The target is a BON domain-containing protein from Aquitalea sp. LB_tupeE.

Target sequence: MGSHAIIAHAEDAPVSDEQLASNVKNALDSDPELKALNLHVVSKKQEVTIDGKMTDDQQMYKAGVIAEKVPGVKFVINNMNM

Starting antibody Fv, numbered sequentially along each chain: VH: EVQLQQSGTVLARPGTSVKMSCKASGYIFTNAFMHWVKQRPGQGLEWIGSINPKNGKTNYKQKFKGKAKLTAVTSASTAYMEVNSLTNEDSAVYYCTRAGASGALKYWGQGTLVTVSA VL: DIQMTQTTSSLSASLGDRVTIGCRASQDIDGFLNWYQQKPDGAVRLLIYYLDLLQSGVPSRFSGSGSGTHFSLTISNLEQEDIGTYFCHQNYLSPWTFGSGTKLEIK

Co-folded model of the target and the binder:
């Protein structure tokens, strides 16, 4: 009988992988250069993967810094390529 | 726990080659670039280059193009560096190091000492 | 190539001191500045990345600062384990380059 949910306070609850991916995507999109690349972001067990085409390797490192700063991210896998 | 275990000390003659290894554990090997760094005795750190284990693509500092060859064997979670045509200037400790997503060199192997002498 | 300059090659300080190690880049590196510690036995670890972000597991007495081309690593409340050589590093442009290092000794 599973009708009793333990209700955590929203500010204290772990961010879901779906919300974490959205937060990372929003953070990447706040940079105009990275927004133009239309990057794809997924999260599994708080490990975030970034996919997309880049025109310069430095875009990959900038995306990595931005993603690693998002609260809840444990690890960033950067799959961006030329 | 991420670990990079490097192969042991090499004593080599001038003109020969050495191939050293860097075995990774504690993460999915293809998820991060592997970098190599040289340190001559009493000297600072010098970046050699990197390899993307996912596709084998490399990037080298110009002076090491043709001198060092980076490879990776994904089934063994092992990166390799071969240094050819050894001279005394190749005597150094060589580190493998795994980059984080920002490009900072997060995890370091213990180093491989190569000594080249006649 | 981007040159990274650490003008102080060695530095001696007492336990509990606050020390600051400087680094200068030959051009703007957009905050892609990292700091490493090499222990006397040769072990290397990342301390600070992207100017001022503390690596996981590194004590908070380490901090990074700076802007443009001038950067600093600060160690507050110096401890015996902080003996070693400190290198700055840029990963803004290939080839990646390190400063020549600053050796820290405890007197």
């Amino acid at each position: 009988m599973g009708s009793h949910a333990i209700i955590a306070h929203a500010e204290d609850a772990p961010v879901s992988d779906e919300q974490l991916a959205s937060n990372v995507k929003n953070a990447l999109d706040s940079d105009p250069e990275l927004k133009a690349l239309n990057l794809h972001v997924v999260s599994k067990k708080q490990e975030v993967t970034i996919d997309g085409k880049m025109t310069d390797d430095q875009q990959m490192y900038k995306a990595g810094v931005i993603a690693e700063k998002v609260p809840g991210v444990k690890f960033v896998i950067n799959n961006m390529n030329m | 726990e991420v670990q990079l275990q490097q192969s042991g000390t090499v004593l080599a003659r001038p003109g020969t080659s050495v191939k050293m290894s860097c075995k990774a554990s504690g993460y999915i090997f293809t998820n991060a670039f592997m970098h190599w760094v040289k340190q001559r005795p009493g000297q600072g750190l010098e970046w050699i280059g990197s390899i993307n284990p996912k596709n084998g693509k490399t990037n080298y500092k110009q002076k090491f193009k043709g001198k060092a060859k980076l490879t990776a064997v994904t089934s063994a979670s092992t990166a390799y560096m071969e240094v050819n045509s050894l001279t005394n200037e190749d005597s150094a400790v060589y580190y493998c190091t795994r980059a984080g997503a920002s490009g900072a060199l997060k995890y370091w192997g213990q180093g491989t000492l190569v000594t080249v002498s006649a | 190539d981007i040159q990274m300059t650490q003008t102080t090659s060695s530095l001696s300080a007492s336990l509990g001191d606050r020390v600051t190690i400087g680094c200068r880049a030959s051009q703007d590196i957009d905050g892609f500045l990292n700091w490493y510690q090499q222990k006397p036995d040769g072990a290397v670890r990342l301390l600070i990345y992207y100017l001022d972000l503390l690596q996981s597991g590194v004590p908070s007495r380490f901090s990074g600062s700076g802007s443009g081309t001038h950067f600093s690593l600060t160690i507050s409340n110096l401890e015996q384990e902080d003996i070693g050589t400190y290198f700055c590093h840029q990963n803004y442009l290939s080839p990646w380059t390190f400063g020549s290092g600053t050796k820290l000794e405890i007197k």

All structures and effects described here come from computation, not from experiment.

## Variant 1

Problem: What happens on mutating VH methionine 34 to phenylalanine, VL aspartate 30 to arginine, VL tyrosine 92 to phenylalanine and VL tryptophan 96 to arginine?

Solution: The modelled interface deteriorates. VL Phe92 adds a backbone hydrogen bond to target Gln58, but VL Asn91 loses one. VL Arg96 hydrogen-bonds to target Tyr61 instead of packing against it, and VH Phe33 leaves target Met60. Lost aromatic packing may be the cost.

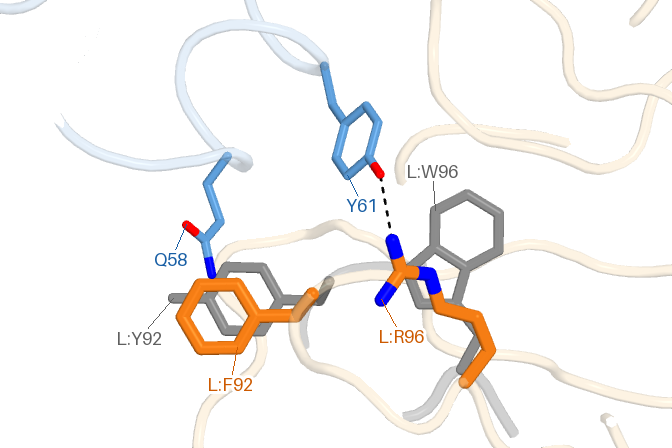
VL tyrosine 92 to phenylalanine and tryptophan 96 to arginine near target Gln58 and Tyr61, with old side chains gray, new ones orange and target residues blue. Only one of the repeated predictions is pictured each time, with dashes for its possible hydrogen bonds; some don't hold up in repeat predictions, and the text doesn't count them.

## Variant 2

Problem: In CDR-L3, how do VL asparagine 91 to serine and tryptophan 96 to tyrosine fare?

Solution: The variant scores far below the parent and cannot be placed reliably on the target. The original residues engage target Gln58 and Tyr61, which smaller replacements may struggle to reach.

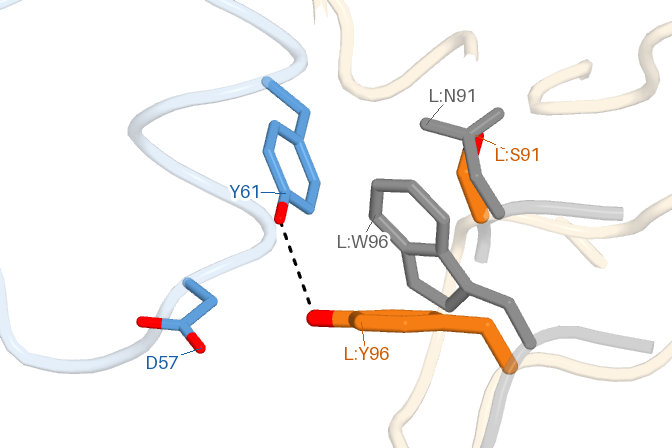
VL asparagine 91 to serine and tryptophan 96 to tyrosine, with target Asp57 and Tyr61.

## Variant 3

Problem: What follows from VH asparagine 31 to arginine with VL phenylalanine 32 to leucine?

Solution: Binding is predicted to weaken. VH Arg31 gains a salt bridge to target Glu47, but VL Leu32 trades target Lys62 for Gln58, and hydrogen bonds to target Asn79 and Gln58 disappear. The salt bridge apparently cannot offset these losses.

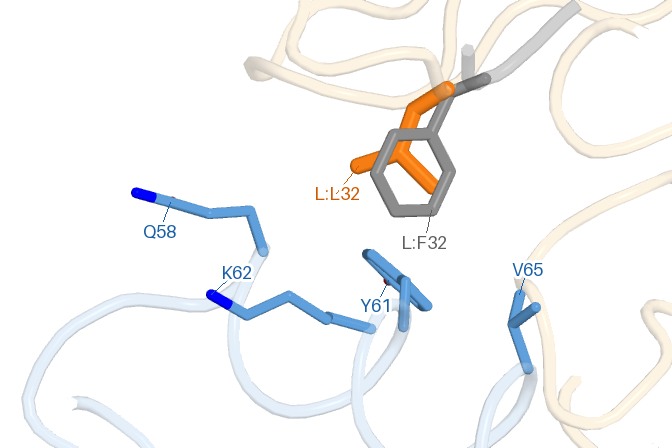
VL phenylalanine 32 to leucine, with target Gln58, Tyr61, Lys62 and Val65.

## Variant 4

Problem: How does the Fv respond to VH phenylalanine 33 to arginine, VH arginine 98 to serine, VL phenylalanine 32 to proline and VL tyrosine 50 to phenylalanine?

Solution: It is expected to be a weaker binder. VH Arg33 adds hydrogen bonds to the target backbone, and VL Phe50 still covers target Val65. However, VH Ser98 loses target Phe75, and VL Pro32 loses target Tyr61 and Lys62, probably sacrificing useful packing.

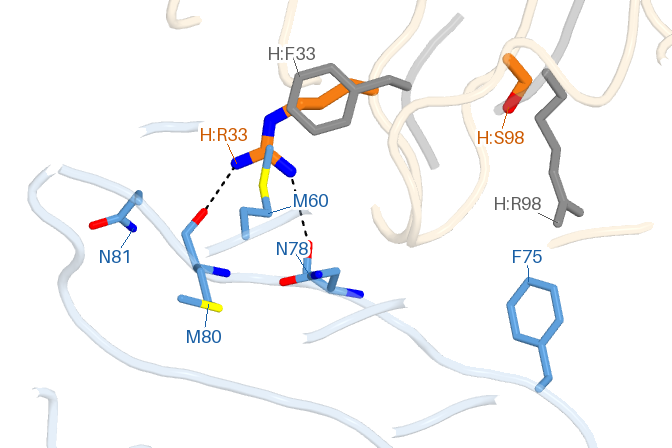
VH phenylalanine 33 to arginine and arginine 98 to serine, with target Met60, Phe75, Asn78 and Met80.

## Variant 5

Problem: What does VH glycine 103 to tyrosine do in CDR-H3?

Solution: The modelled interface deteriorates sharply, leaving no dependable pose. The glycine just brushes target Tyr61, so a ring may lack room, or the loop may need glycine's flexibility.

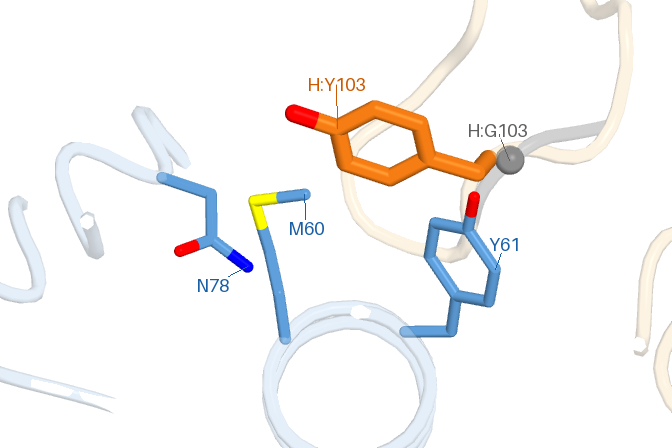
VH glycine 103 to tyrosine, with target Met60, Tyr61 and Asn78.

## Variant 6

Problem: What comes of VH asparagine 31 to tyrosine with VH lysine 54 to leucine?

Solution: The variant scores about level with the parent. Tyr31 keeps target Ile77 and adds Phe75, while Leu54 cannot hydrogen-bond to target Asn79. The effects may cancel, or both may be small.

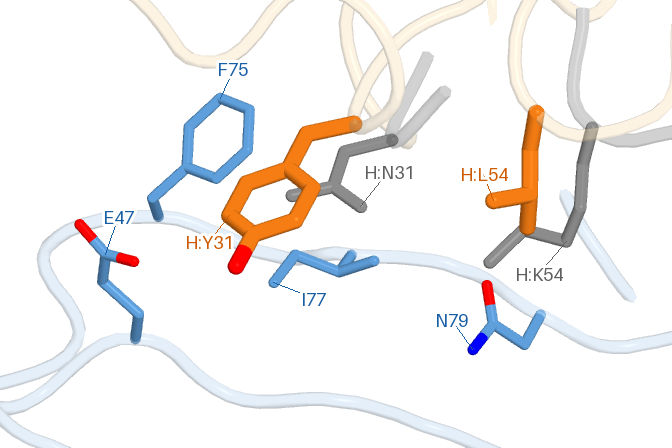
VH asparagine 31 to tyrosine and lysine 54 to leucine, with target Glu47, Phe75, Ile77 and Asn79.

## Variant 7

Problem: In CDR-H1, how does VH asparagine 31 to glycine fare?

Solution: The variant is predicted to bind more tightly and becomes the parent. Gly31 only skims the target from Phe75 to Asn78, and the backbone hydrogen bond to target Gln58 passes from VL Asn91 to Tyr92. These contacts do not readily explain the gain.

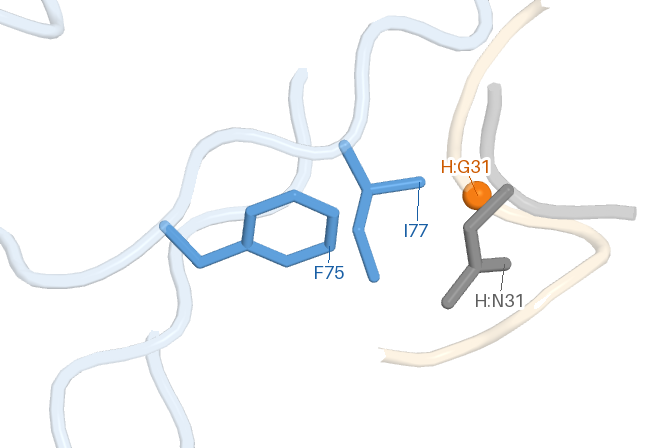
VH asparagine 31 to glycine, with target Phe75 and Ile77.

## Variant 8

Problem: What about VH glycine 31 to tryptophan with VL phenylalanine 32 to leucine?

Solution: Predicted binding is much weaker. VH Trp31 covers target Glu47, Phe75 and Ile77, but packing on target Lys62, Val65 and Lys69 is lost or reduced, and the hydrogen bond to Gln58 breaks. Both variants with VL Leu32 fall behind, hinting that the ring matters, though neither isolates it.

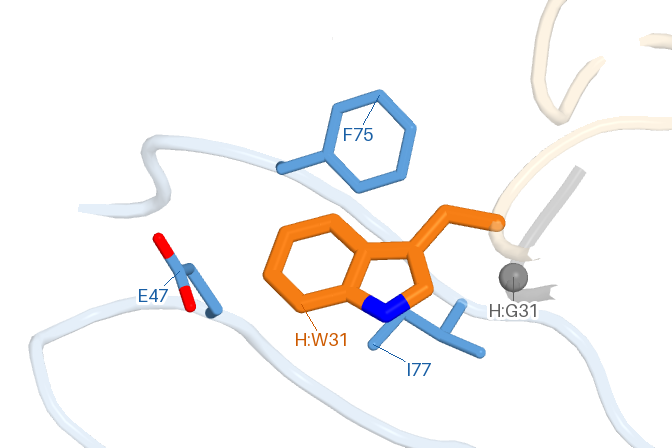
VH glycine 31 to tryptophan, with target Glu47, Phe75 and Ile77.

## Variant 9

Problem: What results from VH lysine 54 to phenylalanine with VH alanine 101 to valine?

Solution: The variant scores far below the parent. Val101 loses alanine's packing on target Val76 and backbone hydrogen bond to target Glu68. The pose shifts, breaking the salt bridge from VH Lys106 to Glu68, and Phe54 finds no lasting partner. Branched valine may be too bulky here.

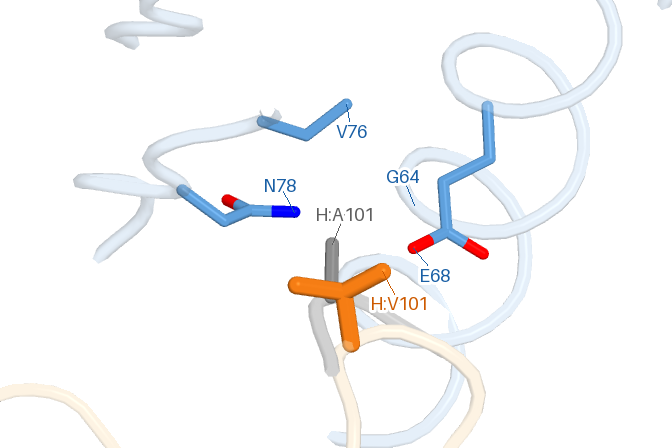
VH alanine 101 to valine, with target Gly64, Glu68, Val76 and Asn78.

## Variant 10

Problem: How does VL leucine 93 to glutamate affect the complex?

Solution: The modelled interface deteriorates. Either residue only grazes target Gln58, while VH Arg98 loses target Phe75. The local contacts leave the result unexplained.

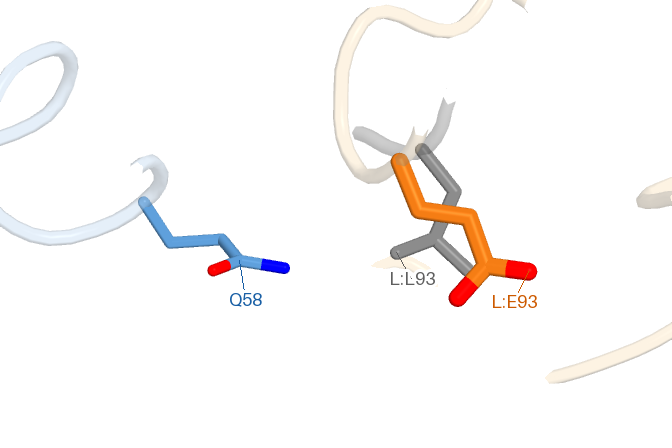
VL leucine 93 to glutamate, with target Gln58.

## Variant 11

Problem: What happens with VH tyrosine 27 to aspartate, VH alanine 101 to tyrosine, VL tyrosine 49 to phenylalanine and VL leucine 93 to methionine?

Solution: A much weaker binder is expected, with no trustworthy pose. Crowding at VH 101, against target Gly64, would fit the valine result, but removing the VH Tyr27 ring from target Phe75 could also contribute.

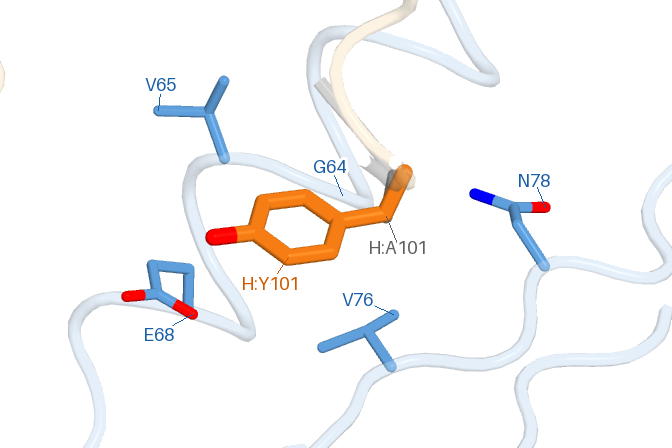
VH alanine 101 to tyrosine, with target Gly64, Val65, Glu68, Val76 and Asn78.

## Variant 12

Problem: In CDR-H3, what does VH serine 102 to phenylalanine do?

Solution: The variant scores far below the parent, and its placement is uncertain. Serine already rests against target Val65, so the helix probably leaves no room for a ring.

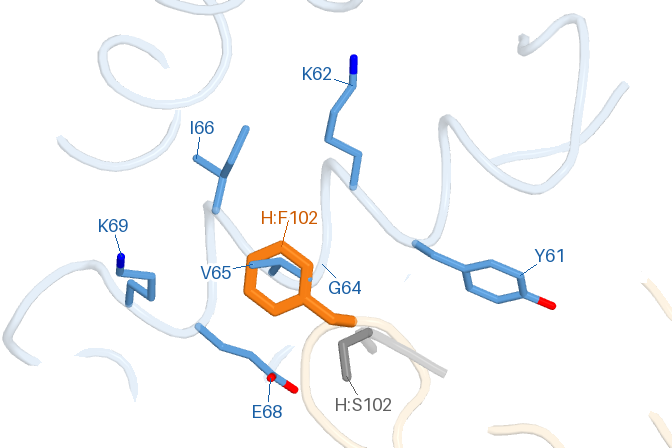
VH serine 102 to phenylalanine, laid onto the parent's pose, with target Tyr61, Gly64, Val65 and Glu68.

## Variant 13

Problem: How do VH alanine 32 to phenylalanine and glycine 100 to alanine fare?

Solution: The modelled interface improves, making this the parent. Where alanine had no stable contact, Phe32 packs against target Phe75, Val76 and Ile77, and VH Ile28 also reaches Ile77. Ala100, like glycine, only brushes target Glu68, while VH Arg98 and Ala101 lose some packing. Covering the hydrophobic patch is the likely benefit, though the mutations are not separated.

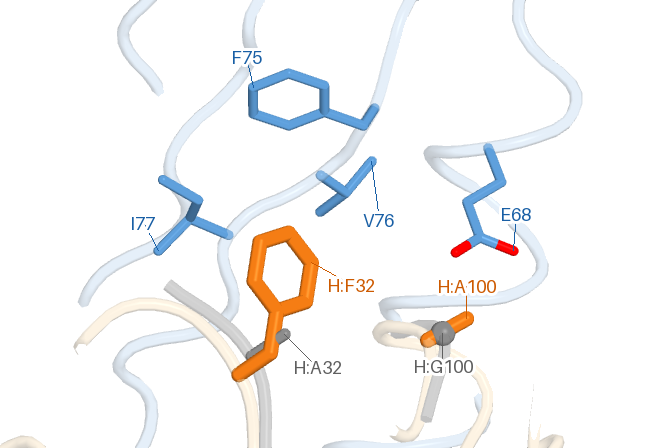
VH alanine 32 to phenylalanine and glycine 100 to alanine, with target Glu68, Phe75, Val76 and Ile77.

## Variant 14

Problem: What follows from VH glycine 31 to asparagine, VH phenylalanine 32 to valine, VH lysine 54 to valine and VL tyrosine 92 to phenylalanine?

Solution: The variant is predicted to bind far more weakly. VH Val32 loses the hydrophobic patch, and VH Ile28 leaves target Ile77, although Asn31 packs there. VL Phe92 retains its contacts. Losing the VH ring is a plausible cause, as is undoing the earlier glycine gain.

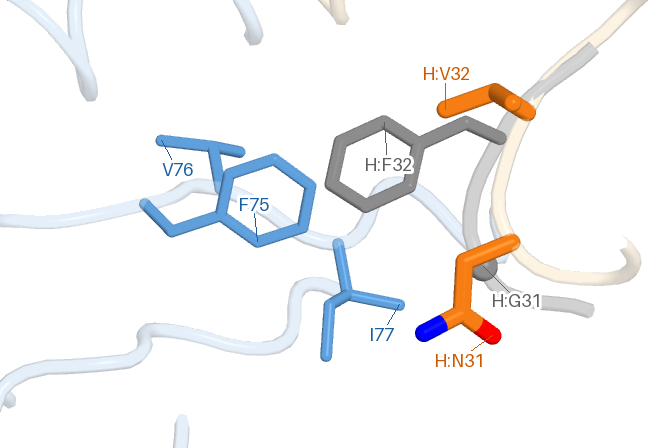
VH glycine 31 to asparagine and phenylalanine 32 to valine, with target Phe75, Val76 and Ile77.

## Variant 15

Problem: What comes of VH threonine 30 to serine with glycine 31 to histidine?

Solution: The modelled interface is about as good as before, and the parent stays. His31 takes over target Ile77 from VH Ile28 and Phe32, seemingly an even exchange. Ser30 makes no lasting contact.

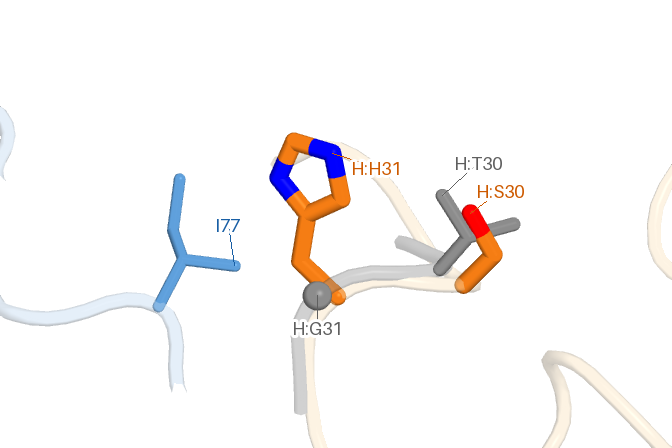
VH threonine 30 to serine and glycine 31 to histidine, with target Ile77.

## Variant 16

Problem: What about VH phenylalanine 29 to leucine, VH glycine 31 to histidine, VH phenylalanine 33 to tyrosine and VL glycine 31 to leucine?

Solution: The variant is expected to be a stronger binder and becomes the parent. VH His31 again takes target Ile77, Tyr33 stays on target Met60, and Phe32 keeps only target Phe75. Neither leucine steadily touches the target. The contacts do not account for the gain; altered loop shape is one possibility.

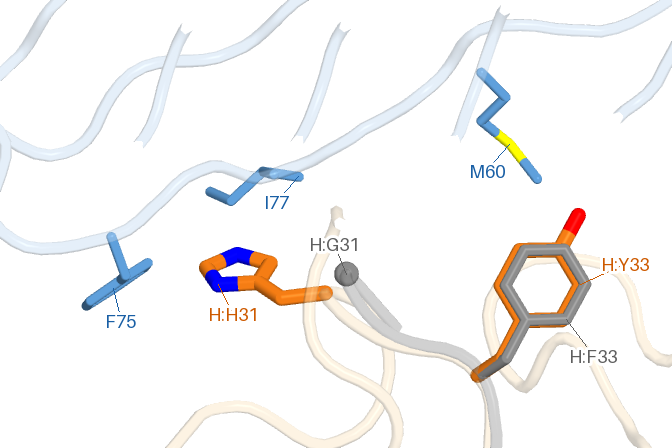
VH glycine 31 to histidine and phenylalanine 33 to tyrosine, with target Met60, Phe75 and Ile77.

## Variant 17

Problem: In CDR-H2, what does VH lysine 54 to leucine do alone?

Solution: Predicted binding is essentially unchanged, so the parent is kept. Leucine gives up the hydrogen bond to target Asn79, suggesting that this bond contributes little.

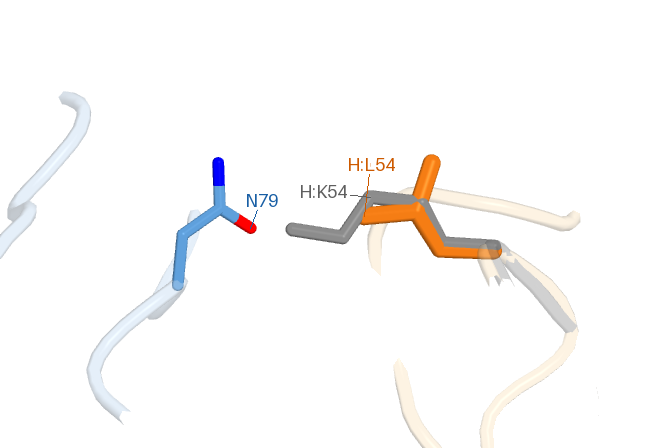
VH lysine 54 to leucine, with target Asn79.

## What the target wants

Variant 16 is the best overall, scoring far above the start with a confidently modelled interface. It carries VH Leu29, His31, Phe32, Tyr33 and Ala100, plus VL Leu31.

Final sequence: VH: EVQLQQSGTVLARPGTSVKMSCKASGYILTHFYMHWVKQRPGQGLEWIGSINPKNGKTNYKQKFKGKAKLTAVTSASTAYMEVNSLTNEDSAVYYCTRAAASGALKYWGQGTLVTVSA VL: DIQMTQTTSSLSASLGDRVTIGCRASQDIDLFLNWYQQKPDGAVRLLIYYLDLLQSGVPSRFSGSGSGTHFSLTISNLEQEDIGTYFCHQNYLSPWTFGSGTKLEIK

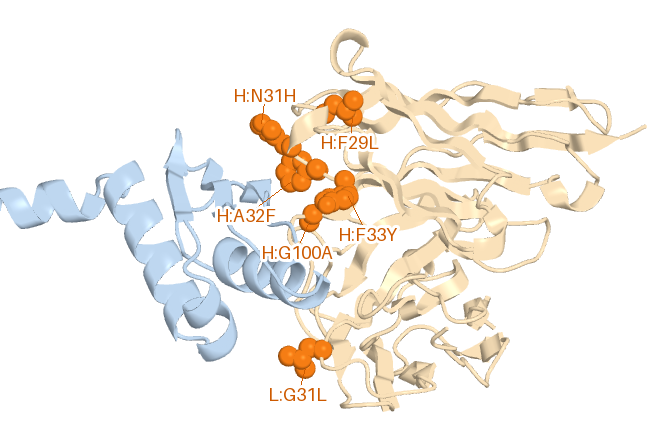
The final complex, with target pale blue, binder pale orange and side chains that differ from the start as orange spheres.

The predictions favor aromatic residues along the target's helix: VL Tyr92 on Gln58, VL Phe32 and Trp96 on Tyr61, VL Tyr50 on Val65 and VH Tyr33 on Met60. On the neighbouring hydrophobic patch, they favor a ring at VH 32 against target Phe75, with histidine or glycine at VH 31 beside target Ile77.

They also favor small residues at VH 101 to 103, where Ala101 meets target Val76 and Glu68 and Ser102 meets target Val65. They disfavor bulk in that stretch, glutamate at VL 93, and combinations that give up aromatic packing, even when these add hydrogen bonds or a salt bridge.